# Substitutions in a nanobody directed at a bacterial Bro-N domain-containing protein

The surface covered by the nanobody consisted mainly of β-strands, with adjoining loops and a little helix, and mixed hydrophobic side chains with charged ones. It belonged to a bacterial Bro-N domain-containing protein, referred to here as the target. All structures and all effects of substitutions were inferred from computational predictions, and none was measured.

Target sequence: MSSDTKISIRFFDDREVRAVWDEKNAKWWFSALDIVAVLRDQSDYTKNRNYWKYLKAKFKKETNQVVSGTTQLKLMAADGKKYKSDMLDCEGVIALGKEFPSKKANRFIEWFTYSPESIDGKK

Starting nanobody sequence: QVQLVESGGGSVQAGGSLRLSCAASGSTSSILLMAWFRQAPGKGREGVAVIADGTAYADAVKGRFTISQDNAKNTLYLQMNSLKPEDTAMYYCAAAVVDRYRDSPFSPERYDYWGQGTQVTVSS

Computed backbone of the complex, before any changes:
């Protein structure tokens, strides 16, 4: 793993979605907390973290595909230290989005599926 | 250590356009996120537009303002069209080199480096 894994940031509406490029597997990994924040339309970090913990437990009980699409990557935080962050691949993001019955979640999944900006971050 | 210098401000009548520039120097490869903020007299700084590998805008400027960067990410731009008197403010360029993911990209607390500002005045 590169010691300088760089965070790539794109946006759905006004909410950031952080991603990291996995060179070995040629795929993007997306911050699970960012996806939860978008799907819940919630800006409070602590509320989103607590809700994600709840979802993980629920998904394990249900043997949901979201769990199999998660990994942990170390990301640098504001204090300059690296912390493990749960990451979702594209299939995981879509599976998680389907668990949210809202207009915003549907708009997000459509954007994520069909807009190159969601995956690549650039036009 | 990043230095930011804004330019392109000025006076314009409502409906007009201006293009702001922000020259970045120093350790620019460390920049994760850049933004334009504005501050009207008696108000706090508010985020206007943000750019990383994607872009986002405050509701008040969507469809009128466009944020962009050159390929080397040494110069940040803000194209401001259909300007309104409410857009009158000091405009600031900002850069984040640390991922302060708990703070909104539109919040001043997210950013590590700031320019001196350039004044935009829109007369009716």
């Amino acid at each position: 793993m590169s010691s300088d894994t760089k965070i790539s940031i794109r946006f759905f509406d006004d909410r950031e979605v952080r991603a990291v490029w996995d060179e070995k597997n040629a795929k993007w990994w997306f911050s699970a907390l960012d996806i939860v924040a978008v799907l819940r339309d919630q800006s409070d970090y602590t509320k989103n973290r607590n809700y994600w913990k709840y979802l993980k437990a629920k998904f394990k009980k249900e043997t949901n595909q979201v769990v199999s699409g998660t990994t942990q990557l170390k990301l640098m935080a504001a204090d300059g230290k690296k912390y493990k962050s749960d990451m979702l691949d594209c299939e995981g993001v879509i599976a998680l989005g389907k668990e949210f019955p809202s207009k915003k979640a549907n708009r997000f999944i459509e954007w994520f599926t069909y807009s190159p900006e969601s995956i690549d971050g650039k036009k | 250590q990043v230095q930011l210098v804004e330019s392109g401000g000025g006076s314009v009548q409502a409906g007009g356009s201006l293009r702001l520039s922000c020259a970045a120097s120093g350790s620019t490869s460390s920049i994760l996120l850049m933004a334009w903020f504005r501050q009207a007299p008696g108000k706090g700084r508010e985020g206007v537009a943000v750019i990383a590998d994607g872009t986002a805008y405050a509701d008040a400027v969507k469809g009128r303002f466009t944020i962009s960067q050159d390929n080397a990410k040494n110069t940040l731009y803000l194209q401001m069209n259909s300007l309104k008197p409410e857009d009158t403010a000091m405009y600031y360029c900002a850069a984040a080199v640390v991922d302060r993911y708990r703070d909104s990209p539109f919040s001043p607390e997210r950013y590590d480096y700031w320019g001196q500002g350039t004044q935009v005045t829109v007369s009716s």

Residues are numbered sequentially along each chain, without an antibody numbering scheme. In the starting model, the binder's second complementarity-determining region (CDR2) lay along the target strand bearing Ser8, Ile9 and Phe11, while CDR3 reached target Glu16, Arg18, Tyr45 and Ala78. Each mutant was made from, and compared with, the best design so far, termed the current lead.

## Mutant 1

Binder Asp53 was changed to Glu, Asp103 to Arg and Arg110 to Tyr. Asp53 had hydrogen-bonded to target Ser8, Ile9 and Lys122. Asp103 had grazed target Glu16, with which Arg110 formed a salt bridge.

Predicted affinity was severely compromised. No reliable pose emerged, so the lost salt bridge was only one possible cause.

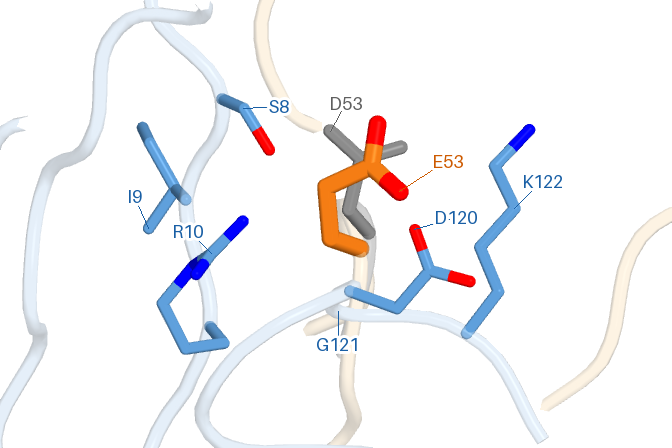
Asp53 to Glu overlaid on the earlier pose, with the old side chain gray, the new one orange and target residues, including Ser8, Ile9 and Lys122, blue. Here and below, any dashes link polar atoms that lie close in one sampled model; a bond that most other predictions lack is treated as absent in the text.

## Mutant 2

The next substitution was Val98 to Pro, at a CDR3 residue that had rested against target Ala78.

It was predicted to help binding and was carried forward. Pro98 only brushed target Met76, but binder Tyr101 gained a backbone hydrogen bond to target Arg18. Because proline restricts the backbone, it may have favored a loop shape that suited its neighbors.

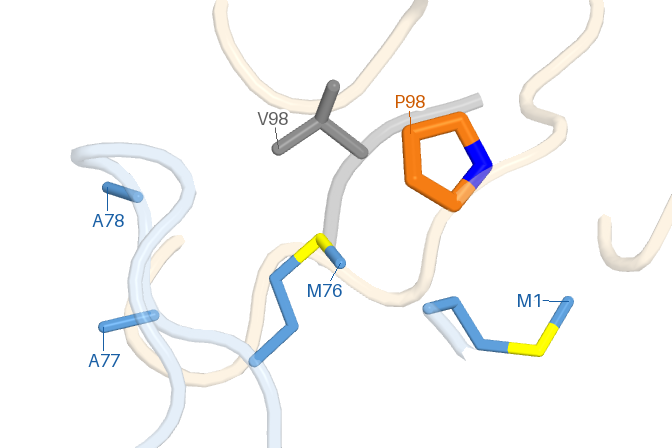
Val98 to Pro beside target Met76, Ala77 and Ala78.

## Mutant 3

Tyr101 to Thr replaced a CDR3 residue that had lain against target Arg18 and Leu75 and hydrogen-bonded to target Arg18 and Ser31.

With this substitution, predicted binding was greatly reduced. The pose shifted, leaving Thr101 in marginal contact with target Ala78. The short, branched side chain probably could not span the surface that the ring had covered.

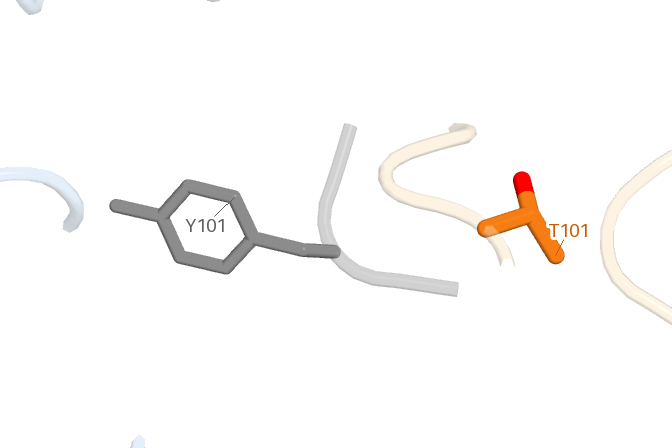
Tyr101 to Thr, with the earlier binder overlaid on the new pose.

## Mutant 4

This mutant combined Ala52 to Ile in CDR2 with Asp99 to Trp and Arg102 to Ile in CDR3. The original residues had respectively touched target Ile9, Met76 (lightly) and Tyr45.

The binder bearing them was expected to engage the target far less tightly than the current lead. It could not be placed with confidence; added bulk may have crowded the interface, but no single cause was isolated.

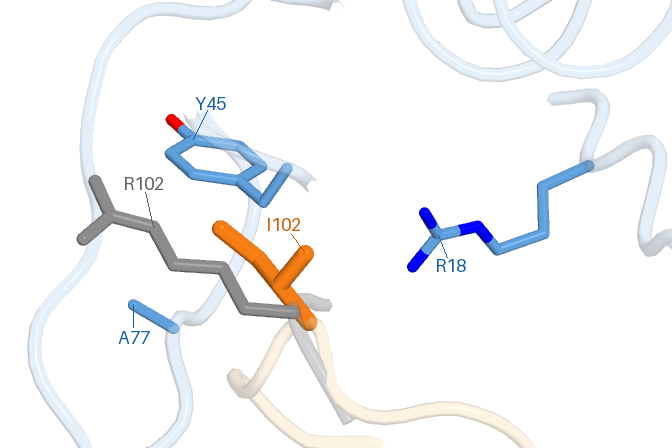
Arg102 to Ile overlaid on the earlier pose, near target Arg18 and Tyr45.

## Mutant 5

Binder Leu33 was changed to Tyr, Arg102 to Leu and Pro105 to Tyr. Leu33 had grazed target Phe11, Arg102 had leaned on target Tyr45, and Pro105 had sat against target Phe11 and Glu16.

Computed affinity fell sharply, and the binding geometry was uncertain. Two new rings near target Phe11 may have needed more room than was available.

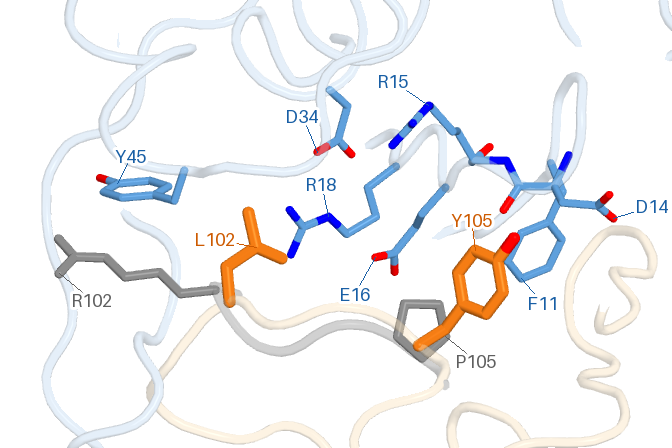
Arg102 to Leu and Pro105 to Tyr overlaid on the earlier pose, near target Phe11, Glu16 and Tyr45.

## Mutant 6

Next came Ser30 to Asp in CDR1, with Arg100 to Phe and Asp112 to Arg in CDR3. Arg100 had skimmed target Arg18 and Ala78, and the other two had made no steady contact.

The combination was predicted to help binding and became the current lead. In a shifted pose, Phe100 nestled among target Ile7, Arg18, Ala19, Leu75 and Met87, and Arg112 hydrogen-bonded to the backbone of target Ala78. Binder Asp99 gained a backbone hydrogen bond to target Arg18, although Asp53 in CDR2 lost some packing. A phenyl ring plausibly suited this largely hydrophobic patch better than a positive charge beside target Arg18, but its contribution was not isolated.

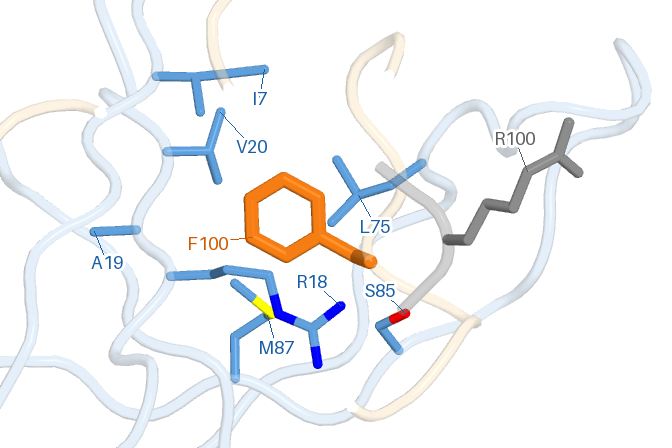
Arg100 to Phe near target Ile7, Arg18, Leu75 and Met87, with the earlier binder overlaid on the new pose.

## Mutant 7

Binder Thr55 was changed to Phe, Asp103 to Ile and Arg110 to Asn. Thr55 had brushed target Phe11 and Asp14, while Asp103 and Arg110 had formed salt bridges with target Arg49 and Glu16, respectively.

With all three applied, modelled binding was greatly reduced, and no dependable complex was obtained. The loss of charge pairing, perhaps that with target Glu16, may have contributed.

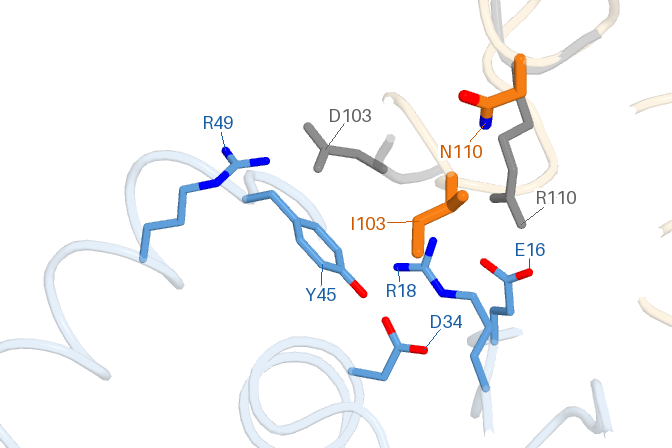
Asp103 to Ile and Arg110 to Asn overlaid on the earlier pose, near target Glu16, Tyr45 and Arg49.

## Mutant 8

Leu32 to Phe, Gly54 to Leu and Asp99 to Tyr altered all three CDRs. Leu32 had contacted target Ile7, Gly54 had grazed target Ile9 and Phe11, and Asp99 had hydrogen-bonded to target Arg18 and Ala78.

This binder was predicted to engage the target much less tightly than the current lead. Its placement was unresolved. Every side chain had grown, making crowding a reasonable but unconfirmed explanation.

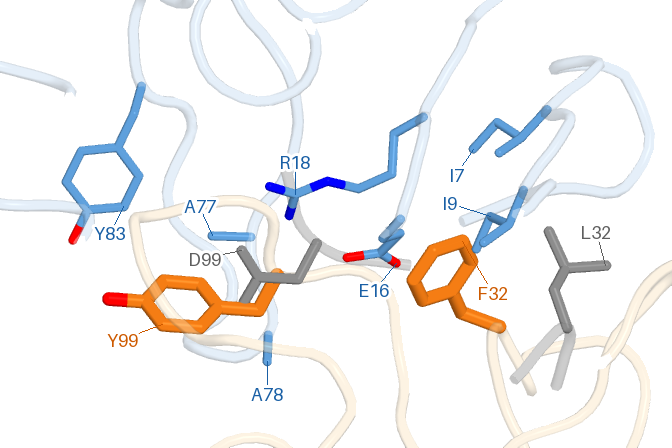
Asp99 to Tyr and Leu32 to Phe overlaid on the earlier pose, near target Ile7, Arg18 and Ala78.

## Mutant 9

Leu33 to Tyr was now made alone. This CDR1 leucine had lightly touched target Ile9, Phe11 and Glu16.

Predicted affinity was compromised. Tyr33 nevertheless packed against target Ile9 and Glu16 and hydrogen-bonded to the latter, while binder Gly54 gained backbone pairing with target Ile9. These added contacts did not explain the decline.

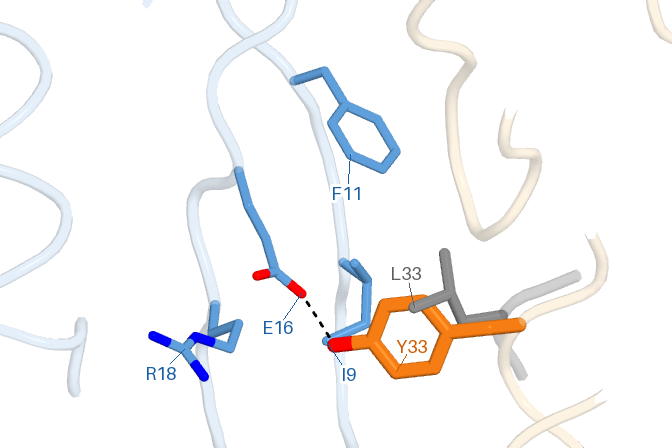
Leu33 to Tyr beside target Ile9, Phe11 and Glu16.

## Mutant 10

The next set comprised binder Leu32 to Trp, Asp53 to Gly and Thr55 to Arg. Leu32 had rested on target Ile7, Asp53 had hydrogen-bonded to the backbone of target Ile9, and Thr55 had skimmed target Phe11 and Asp14.

The set was predicted to hurt binding severely and gave no trustworthy pose. Glycine removed a hydrogen-bonding side chain and may have loosened CDR2, though either larger residue could also have interfered.

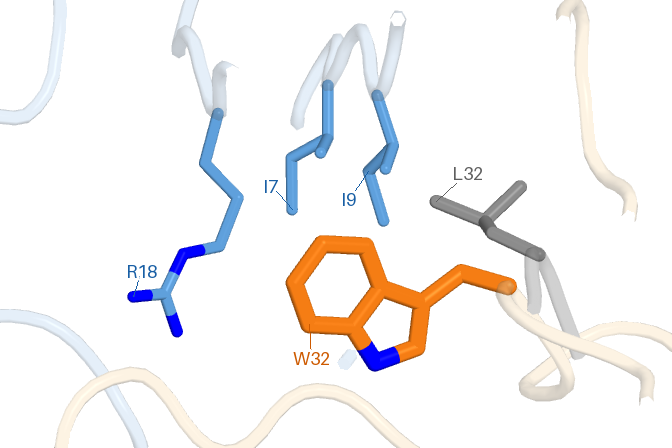
Leu32 to Trp overlaid on the earlier pose, near target Ile7, Ile9 and Arg18.

## Mutant 11

Leu33 to Phe replaced the binder leucine that lay in light contact with target Ile9, Phe11 and Glu16.

With phenylalanine in place, computed binding was greatly reduced. Phe33 met target Ile9, and binder Phe100 gained backbone pairing with target Met76, so the contacts again offered no clear cause. An aromatic ring may have fitted poorly here, with tyrosine's hydrogen bond partly offsetting the cost.

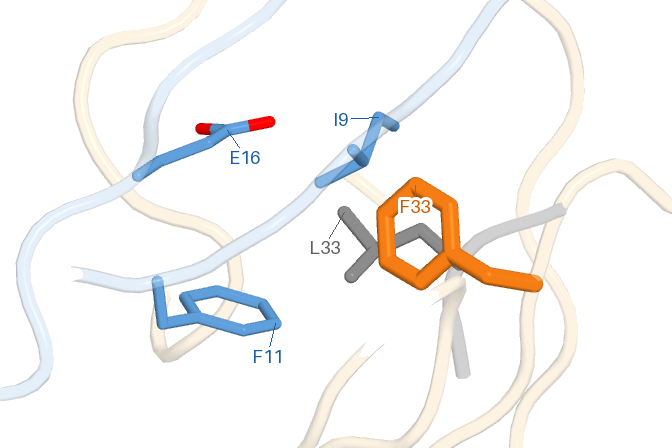
Leu33 to Phe beside target Ile9, Phe11 and Glu16.

## Mutant 12

Binder Leu32 was changed to His, Tyr57 to Phe and Phe100 to Val. Leu32 had touched target Ile7, Tyr57 had made a backbone hydrogen bond to target Asp14, and Phe100 had covered the patch around target Leu75.

The resulting binder was expected to engage the target less tightly than the current lead. His32 lay against target Ile9, and Phe57 kept the backbone bond. Val100 hydrogen-bonded through its backbone to target Arg18 and still touched target Leu75, but no longer reached target Ile7, Ala19 or Met87. Poorer filling of this patch was a plausible cause, although binder Asp103 also lost its salt bridge.

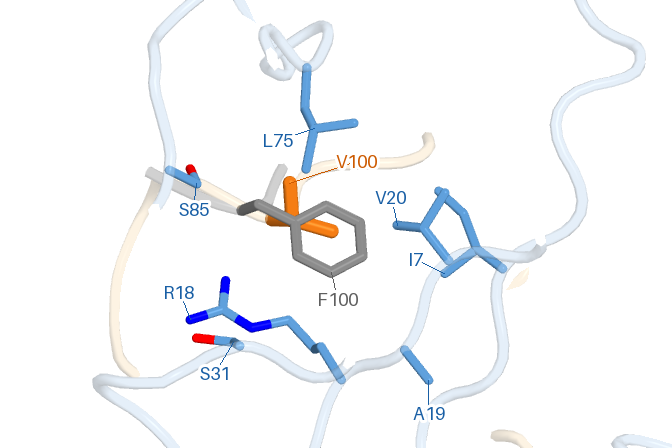
Phe100 to Val beside target Ile7, Arg18, Ala19 and Leu75.

## Mutant 13

Binder Ala56 was changed to Gly, Asp103 to Tyr and Arg112 to Lys. Ala56 had contacted target Phe11 and Asp14, Asp103 had engaged target Tyr45 and Arg49, and Arg112 had hydrogen-bonded to target Ala78.

Predicted affinity improved, and this mutant became the current lead. Gly56 only grazed the target, and neither Tyr103 nor Lys112 made steady contact. Elsewhere, binder Leu32 gained packing with target Ser8, Phe100 paired with the backbone of target Met76, and Tyr101 replaced binder Arg102 in a backbone hydrogen bond to target Arg18. The benefit may therefore have come indirectly from better seating of the loops, and could not be assigned to one substitution.

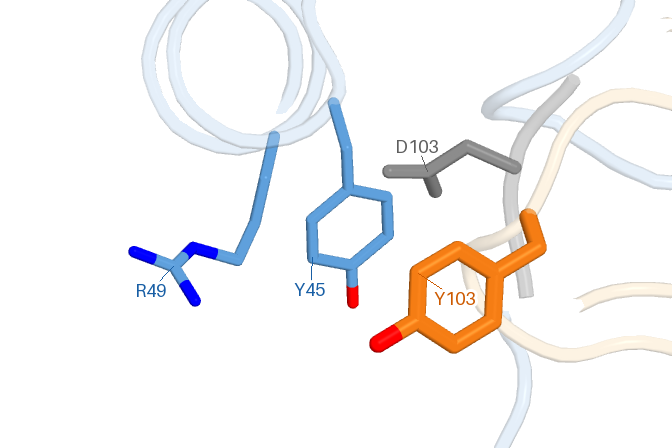
Asp103 to Tyr with target Tyr45 and Arg49.

## Mutant 14

Binder Gly54 to Arg, Tyr57 to Phe and Asp99 to Pro followed. Gly54 had brushed target Ile9 and Phe11, Tyr57 had hydrogen-bonded to target Asp14, and Asp99 to target Arg18 and Ala78.

Together they were predicted to hurt binding badly, leaving the pose undetermined. Proline lacks both a backbone NH and a polar side chain, so it may have disrupted the bonds at position 99; arginine may also have crowded CDR2.

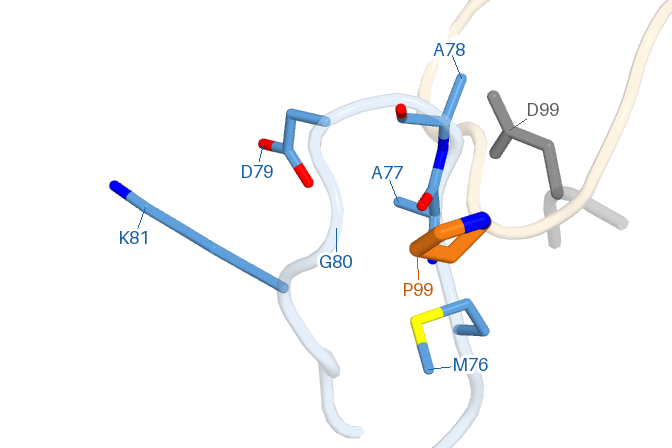
Asp99 to Pro overlaid on the earlier pose, near target Met76, Ala77 and Ala78.

## Mutant 15

Asp53 to Asn altered a CDR2 residue that had packed against target Ile9 and bonded to its backbone through both main chain and side chain.

With this conservative change, predicted binding was greatly reduced. Asn53 kept the main-chain pairing and touched target Arg10, but the side-chain bond disappeared, as did binder Leu32's packing with target Ser8 and Ile9. The carboxylate probably helped align the binder on this strand, consistent with the Glu and Gly mutants.

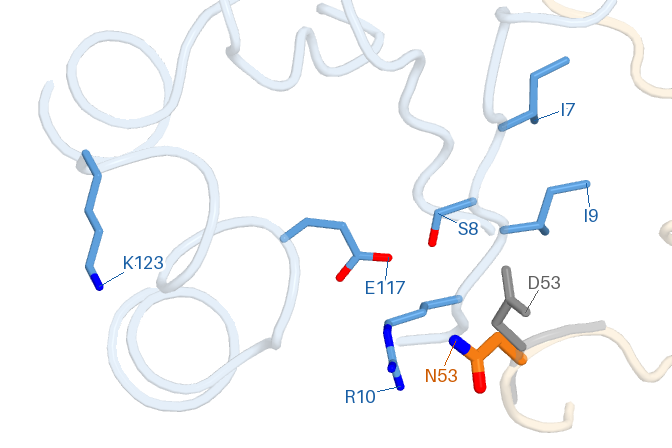
Asp53 to Asn beside target Ser8, Ile9 and Arg10.

## Mutant 16

Binder Leu33 was changed to Trp, Thr55 to Phe and Arg102 to Val. Leu33 and Thr55 had made glancing contacts around target Phe11, and Arg102 had lain against target Tyr45.

This binder was predicted to engage the target far less tightly than the current lead and could not be reliably positioned. The result matched those for other rings at position 33, without excluding the accompanying changes as causes.

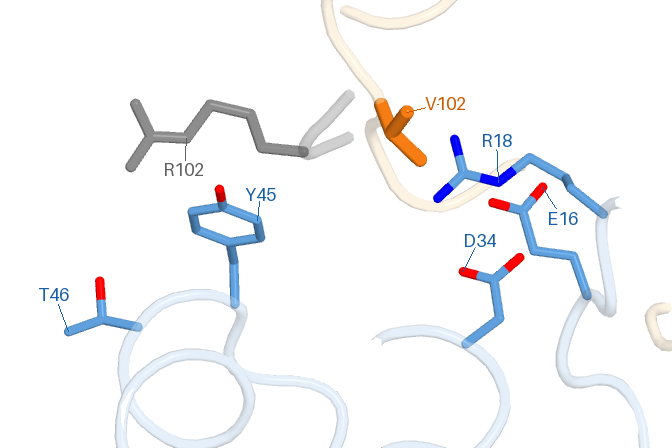
Arg102 to Val overlaid on the earlier pose, near target Arg18, Tyr45 and Thr46.

## Mutant 17

Pro105 to Arg replaced the CDR3 residue seated against target Phe11 and Glu16.

Modelled affinity was severely compromised. Arg105 touched target Phe11 and Asp14 and hydrogen-bonded to the latter's backbone, but no longer packed against target Glu16. Binder Leu32 also lost its packing with target Ser8 and Ile9. A compact, rigid proline may have maintained a fit that neither arginine nor tyrosine could reproduce.

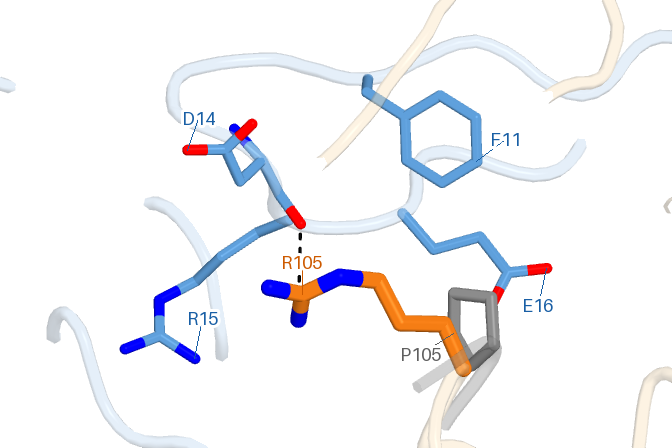
Pro105 to Arg beside target Phe11, Asp14 and Glu16.

## The preferred design and the requirements of the target

Mutant 13 was the best design overall, with a confidently modelled interface and predicted binding far better than at the start. Relative to the starting nanobody, it carried Ser30 to Asp, Ala56 to Gly, Val98 to Pro, Arg100 to Phe, Asp103 to Tyr and Asp112 to Lys.

Final sequence: QVQLVESGGGSVQAGGSLRLSCAASGSTSDILLMAWFRQAPGKGREGVAVIADGTGYADAVKGRFTISQDNAKNTLYLQMNSLKPEDTAMYYCAAAVPDFYRYSPFSPERYKYWGQGTQVTVSS

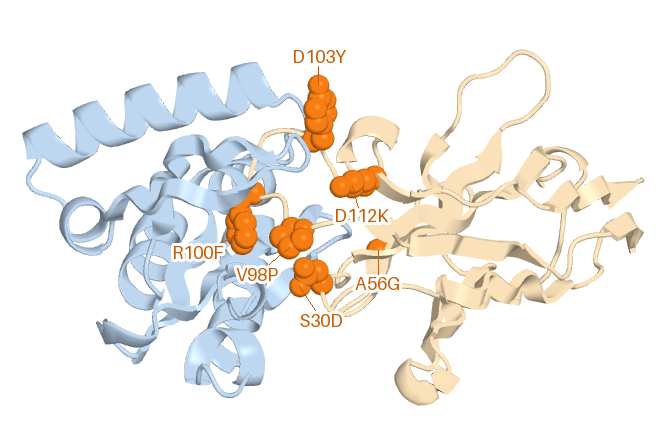
The final complex, with the target pale blue, the binder pale orange and side chains that differ from the start as orange spheres.

The predictions favored a binder that held two adjoining regions. Along the target strand from Ile7 to Phe11, they favored aspartate at binder position 53 for hydrogen bonding, surrounded by the aliphatic Leu32, Leu33, Val50 and Ala52. Around target Arg18 and Leu75 to Ala78, they favored a CDR3 with proline at 98, hydrogen-bonding aspartate at 99 and aromatic rings at 100 and 101. Binder Pro105 covered target Phe11 and Glu16, Arg102 rested on target Tyr45, and Arg110 and framework Lys62 formed salt bridges with target Glu16 and Asp14, respectively.

Single substitutions supported the preferences at binder positions 33, 53, 98, 101 and 105; the rest depended on combined changes or modelled contacts alone. The salt bridge to target Arg49 appeared dispensable, and extra contacts did not ensure better predicted binding. The predictions argued most clearly against placing an aromatic ring at binder position 33, neutralizing Asp53, shortening Tyr101 or exchanging Pro105 for a large side chain.